User: The target is a mycolyltransferase from Mycobacteriales.

Target sequence: MAFEVTGAIGDHYNEAGGASSPLGEPTSAEQDAPNGGKFQEFTGGVIYFKLPTGAKTVYGAIRLAWEAEGGAGGRLGYPTTDEQDIDGGKISQFENGSISYSIADDAVTVNA

Starting nanobody, numbered sequentially along the chain: EVQLVESGGGLVQPGGSLRLSCAASGFSFRTIHAIGWVRRAPGKGEELVAYIYTGIGKTDYADSVKGRFTISADISKNTAYLQMNSLRVEDTAVYYCAKGRILNPGLYSHWGQGTLVTVSS

This is the structural model for those sequences.
Amino acid sequence: MAFEVTGAIGDHYNEAGGASSPLGEPTSAEQDAPNGGKFQEFTGGVIYFKLPTGAKTVYGAIRLAWEAEGGAGGRLGYPTTDEQDIDGGKISQFENGSISYSIADDAVTVNA
Amino acid sequence: EVQLVESGGGLVQPGGSLRLSCAASGFSFRTIHAIGWVRRAPGKGEELVAYIYTGIGKTDYADSVKGRFTISADISKNTAYLQMNSLRVEDTAVYYCAKGRILNPGLYSHWGQGTLVTVSS
């Protein structure tokens, strides 16, 4: 069963390289998310969308920590950036904080 | 320096129970780390029997131990536990606590010294 990737999420997905990106293939249809947003799951991550911040991708260890905080409906809220490289790691910004991952330490830090 | 110290091994009869402990230092269970129990039996390879993501409590188990073993973590004591119930002779092994990578828990960076579990009549 193939899933389409359309709308604002689709625009973001294609901009990132679609199935050739770290996201890979969709594993779900687009679904409703808390507080009026949408999301769609992929083999390599997830895209969440809510206005005004737009569609943003959450991956890997940062996704694991974010979902443990309750995800889009939790205390951190929706992602406001895609995952970004920083010295020695990765970071994603959320409505109410950030989550970083240190590659060398293999460690996730939640800043809320 | 990351260190893992196991305890709680011993001799037990089939059908019995044991609880293994793994005291960790050099990192905090308040943040996410993959902590697992790996066993090595004579004449057999190693097997990752269970792991837990500290901080969030998500767990996974080898099919060979599902329903019998439970992994847990106590953040305040920085200690992981393996509760082993309904033990069988084939569970006899040296059990190691191991720290794996978050996105690949079977890729271990650190190991304890191991604790022997013998299941015998």

Expert: All structures and binding outcomes here are computed, not measured.

User: What does I102L do in the binder's CDR3?

Expert: I102 rests against target A61 and D106, and its backbone hydrogen-bonds to D106. Leucine is strongly disfavored by the calculation. No reliable pose emerges, and since the two residues are the same size, shape probably matters.

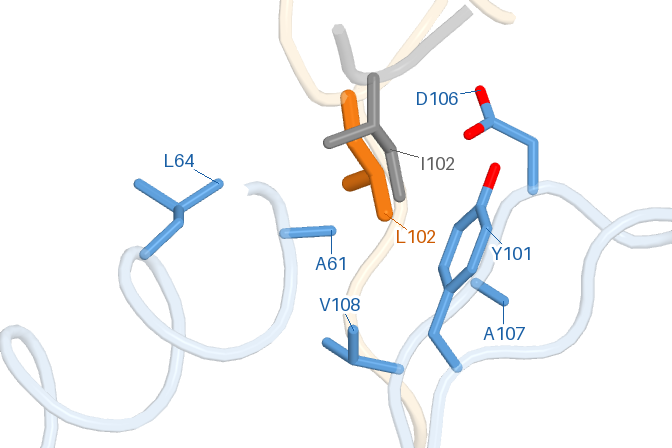
I102L near target A61, L64, Y101, D106, A107 and V108, with the old side chain gray, the new one orange and target residues blue. Dashes in these pictures mark polar contacts in a single prediction; the discussion ignores those that don't recur across predictions.

User: And an aromatic ring there, I102Y?

Expert: Replacing the same contact with target A61 and D106, this candidate scores far below the parent sequence. Its placement is uncertain, and the ring may be too bulky.

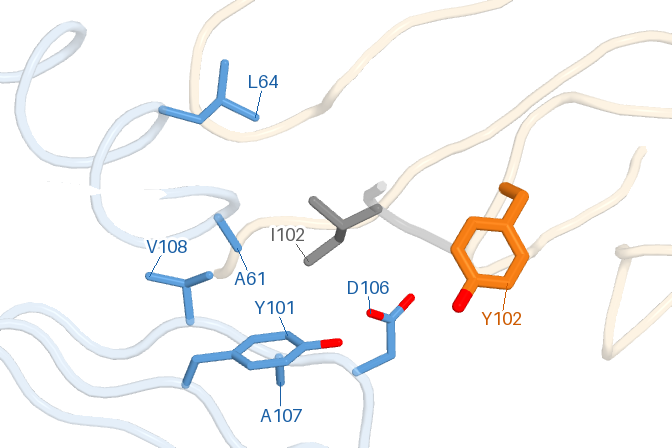
I102Y laid onto the parent's pose, near target A61, L64 and D106.

User: What about R101Q/L103F?

Expert: Binder R101 hydrogen-bonds to the backbone of target I103 and lies against D106, while binder L103 covers target G60 and A61. The pair is predicted to be very damaging. It yields no dependable complex, and neither substitution can be blamed alone.

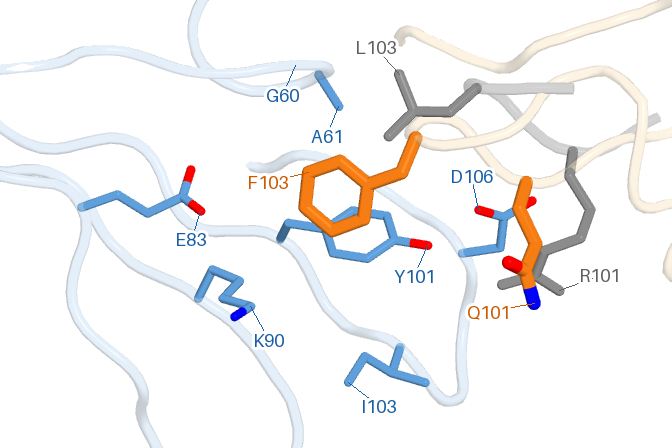
R101Q/L103F near target G60, A61, Y101, I103 and D106.

User: How does G100K fare?

Expert: Binder G100 only grazes target D106. Lysine comes out far behind in the prediction. The binder finds no settled position, perhaps because a long, charged side chain disturbs CDR3.

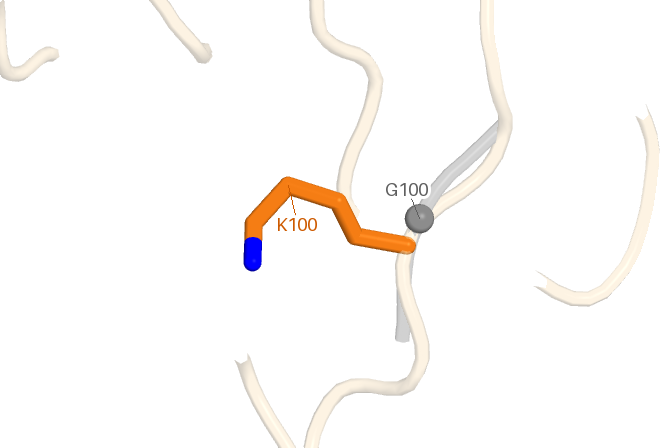
G100K, with no target residue close enough to draw.

User: What happens with I102V?

Expert: This trims the isoleucine that meets target A61 and D106. It scores below the parent sequence, though less severely than leucine or tyrosine. The pose is unreliable, but the milder loss suggests that valine's isoleucine-like branching near the backbone is useful.

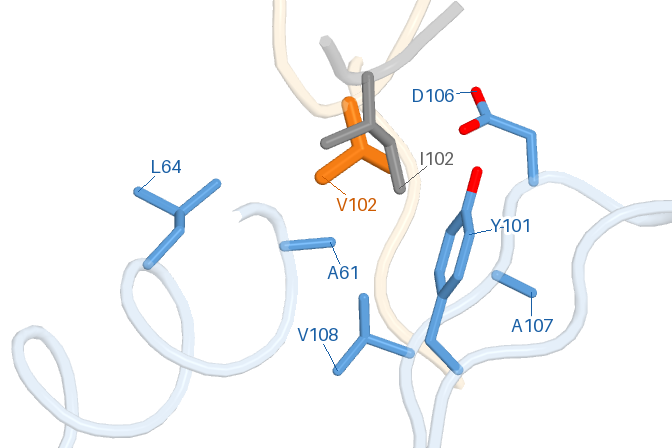
I102V near target A61, D106 and V108.

User: And L107S?

Expert: Binder L107, also in CDR3, has no consistent target contact. Serine is predicted to diminish binding. No clear pose results, and direct contacts do not explain the loss.

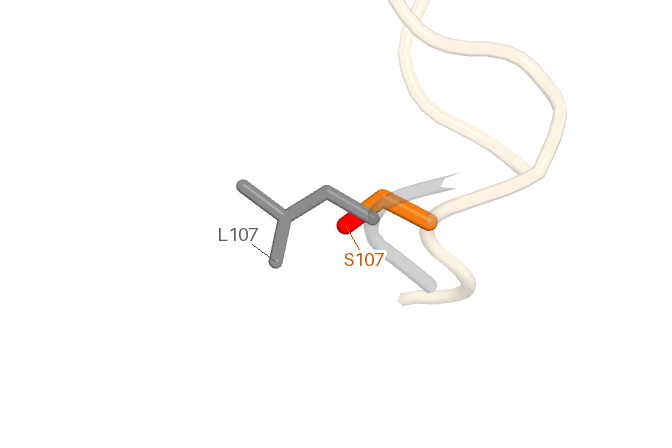
L107S, with no target residue close enough to draw.

User: What does I56V do in CDR2?

Expert: I56 leans on L64 and A68 in a target helix. Valine is disfavored by the calculation. The complex is poorly defined; a shorter side chain may reach that nonpolar surface less well.

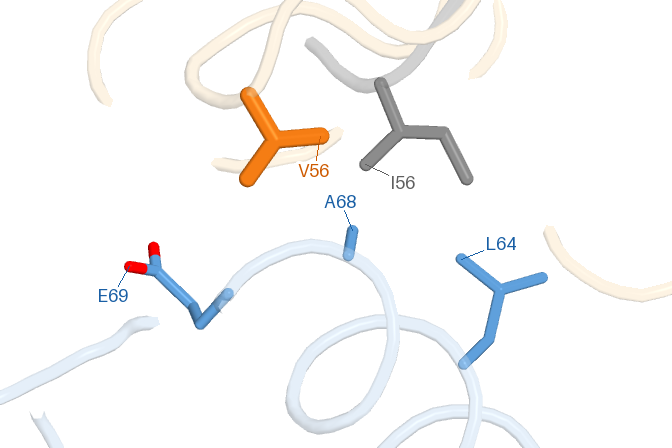
I56V near target L64, A68 and E69.

User: And I32K in CDR1?

Expert: I32 sits against target A65. This candidate falls far behind in the prediction. It has no trustworthy pose, plausibly because burying a charge beside a nonpolar patch is costly.

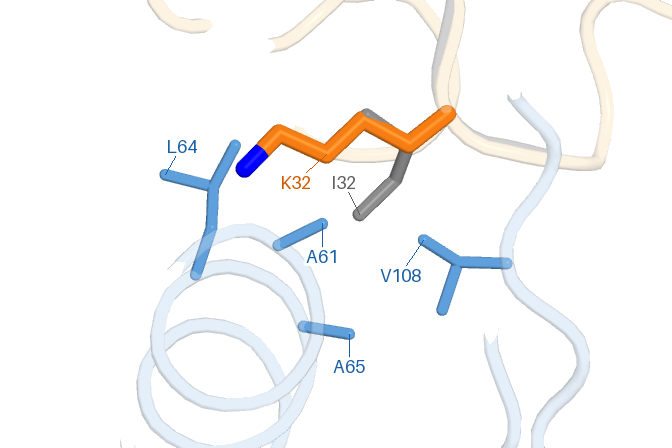
I32K laid onto the parent's pose, near target A61, L64, A65 and V108.

User: What about I32P?

Expert: Again the residue touching target A65 changes. Proline is predicted to be damaging, though less so than lysine. Its placement is unresolved; proline stays nonpolar, but its shorter reach and missing backbone NH may hurt.

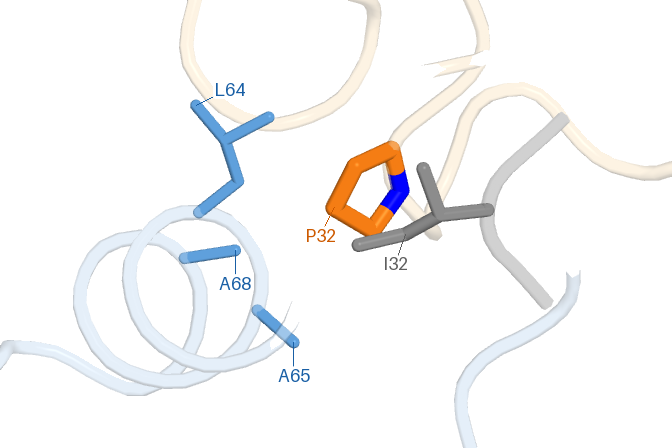
I32P near target L64, A65 and A68.

User: How does R101T/I102H do?

Expert: Both original residues contact target D106, with R101 also bonding to target I103 and I102 touching target A61. The candidate scores far below the parent sequence. No convincing complex forms, which fits the sensitivity of position 102, although the two effects cannot be separated.

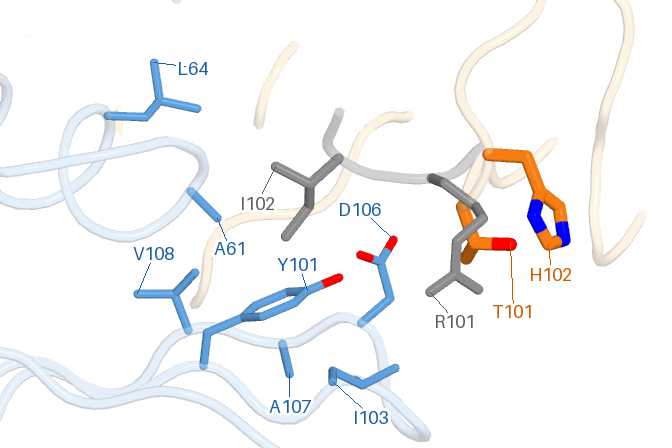
R101T/I102H laid onto the parent's pose, near target A61, I103 and D106.

User: And R101G alone?

Expert: This removes the side chain reaching target I103 and D106. Glycine comes out behind in the prediction. The pose becomes doubtful, possibly through lost contacts or a floppier loop.

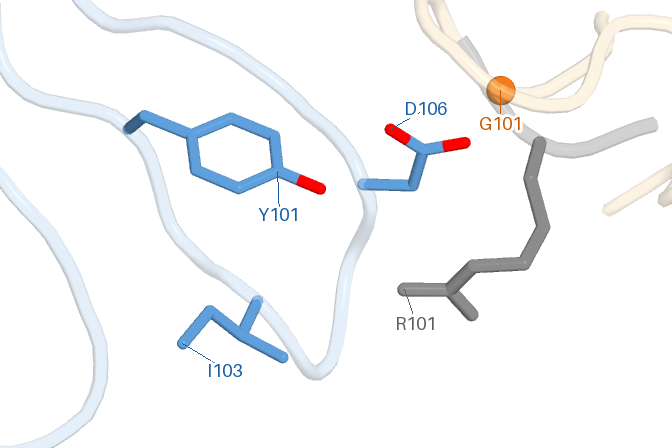
R101G near target Y101, I103 and D106.

User: What does Y53M do in CDR2?

Expert: Y53 presses on target L64. The calculation disfavors methionine, so the starting nanobody remains the parent sequence. No firm pose appears, and a flexible chain may cover L64 less steadily than the ring.

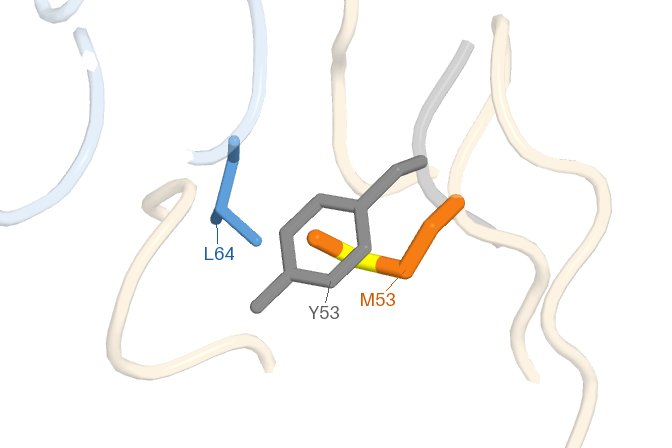
Y53M beside target L64.

User: And Y53L/Y108I?

Expert: Binder Y53 contacts target L64, while Y108 in CDR3 has no lasting target contact. The pair scores above the parent sequence and is carried forward. L53 only brushes target L64, and I108 makes no regular contact. Binder L103 gains contact with target L64 as binder I56 loses it, and I102 leaves target A61. The binder seems to settle differently, but neither substitution can take the credit alone.

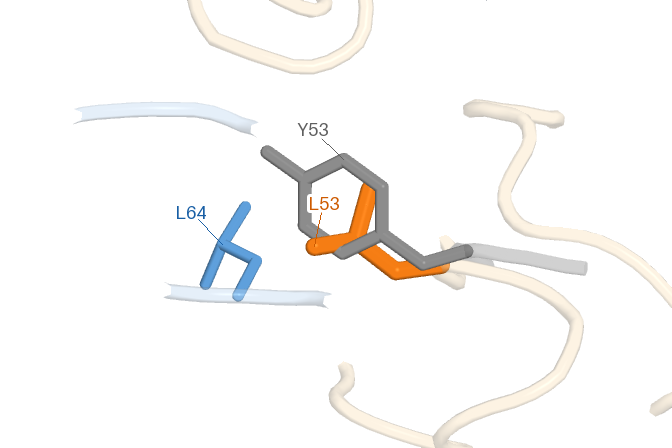
Y53L beside target L64.

User: What about G26K in CDR1?

Expert: G26 makes no persistent contact with the target. Lysine is predicted to boost binding and joins the parent sequence. K26 has no steady contact either, but binder I32 gains a backbone-to-backbone hydrogen bond with target V108. Binder H33 now meets target A107 and L53 settles onto target L64, while a hydrogen bond from binder R101 to target Y101 disappears. The effect is probably indirect, perhaps through a reshaped CDR1.

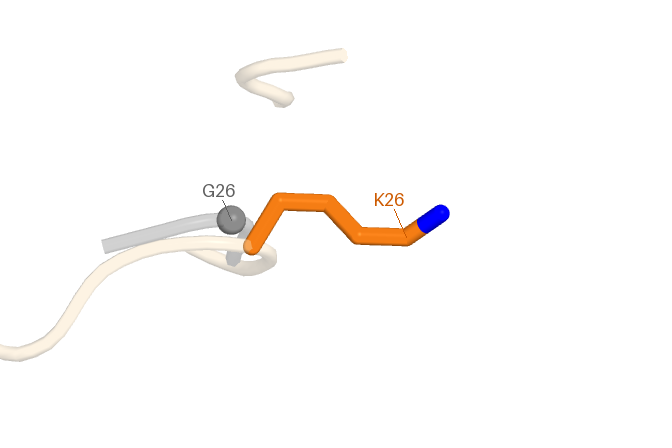
G26K, with the old binder laid onto the new pose and no target residue close enough to draw.

User: How does L103V fare?

Expert: Binder L103 now spans target G60, A61 and L64. Valine scores below the parent sequence. It keeps G60 and A61 but misses L64, apparently for lack of reach. Hydrogen bonds vanish between binder I32 and target V108, and between binder K99 and the backbone of target D105 and D106. Binder R101 regains target Y101 and I102 regains target A61, seemingly too little compensation.

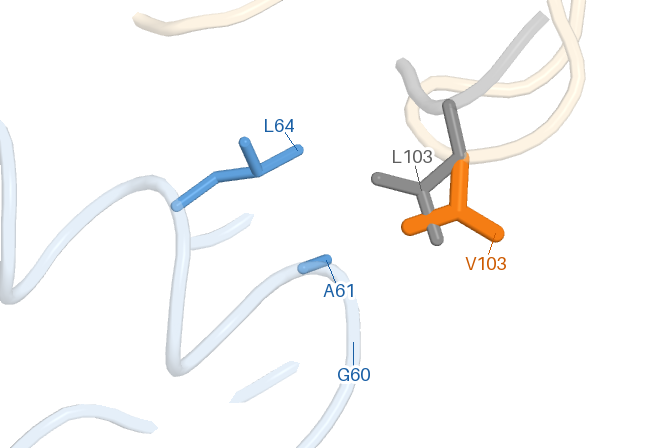
L103V near target G60, A61 and L64.

User: And I32W?

Expert: I32 now nestles against target V108, and their backbones share a hydrogen bond. Tryptophan is predicted to diminish binding sharply. No credible pose remains, suggesting that the large ring does not fit between the target's helix and strand.

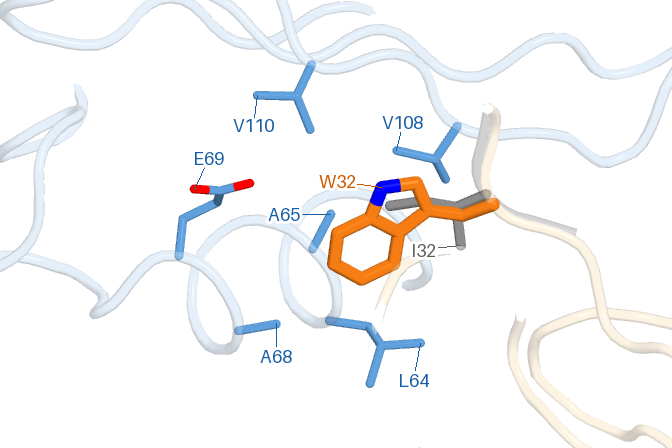
I32W near target L64, A65, A68, V108 and V110.

User: What happens with I102N?

Expert: I102 currently touches target D106, A107 and V108 and keeps its backbone bond to D106. Asparagine is heavily disfavored by the calculation. The placement is uncertain; a polar amide probably supplies neither the shape nor the hydrophobic surface of isoleucine.

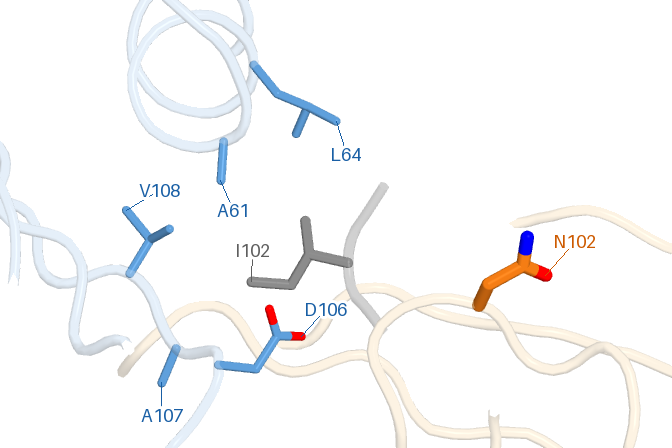
I102N laid onto the parent's pose, near target D106, A107 and V108.

User: And G100P?

Expert: Binder G100 makes only glancing contact with target D106. Proline is predicted to be advantageous and is kept. It too just skims D106, and binder I102 loses its contact with target A107, so contacts do not explain the gain. Unlike lysine, proline may hold CDR3 in a suitable shape.

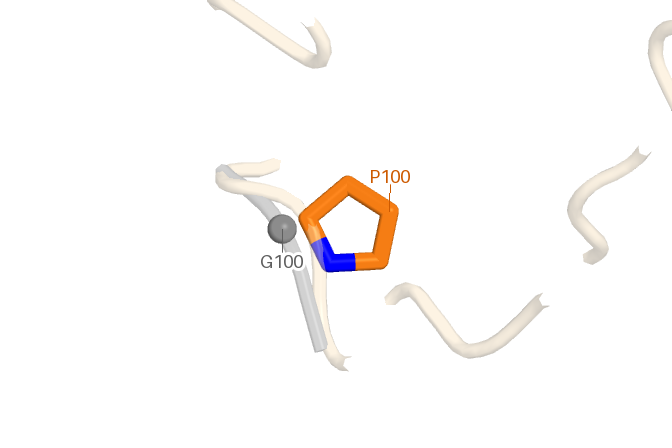
G100P, with no target residue close enough to draw.

User: Which design is best overall?

Expert: G26K/Y53L/G100P/Y108I comes out far ahead of the starting nanobody in the prediction, with moderate confidence in its modelled interface.

Its sequence is: EVQLVESGGGLVQPGGSLRLSCAASKFSFRTIHAIGWVRRAPGKGEELVAYILTGIGKTDYADSVKGRFTISADISKNTAYLQMNSLRVEDTAVYYCAKPRILNPGLISHWGQGTLVTVSS

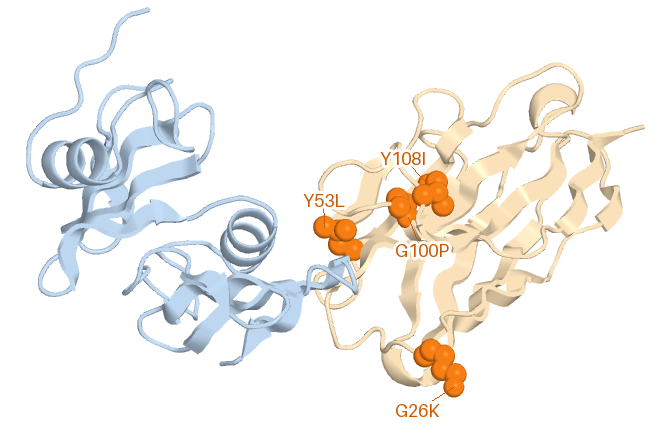
The final complex, with the target pale blue, the binder pale orange and side chains that differ from the start as orange spheres.

User: What does this target want from a binder?

Expert: The predictions favor hydrogen bonds along target residues D105 to V108, combined with nonpolar cover of the nearby helix. Along that stretch, binder I32 and I102 make backbone bonds and side-chain contacts with target V108 and D106, respectively, and isoleucine scores above every replacement tried at either position. Binder H33 lies on target A107. Long, basic side chains appear to suit the acidic part: binder K99 bonds to the backbone of target D105, and R101 forms a salt bridge with target D106.

Around the helix, the calculation favors aliphatic side chains with enough reach: binder L103 on target G60 and A61, L53 on target L64, and I56 on target A68. Leucine at 53 is supported only together with binder I108. Binder K26 and P100 are also favored, probably for their effect on loop shape.

The predictions argue against lysine, tryptophan or proline at binder position 32, reshaped or polar side chains at 102, and shortening 56 or 103 to valine. They also disfavor methionine at 53, lysine at 100, glycine at 101 and serine at 107.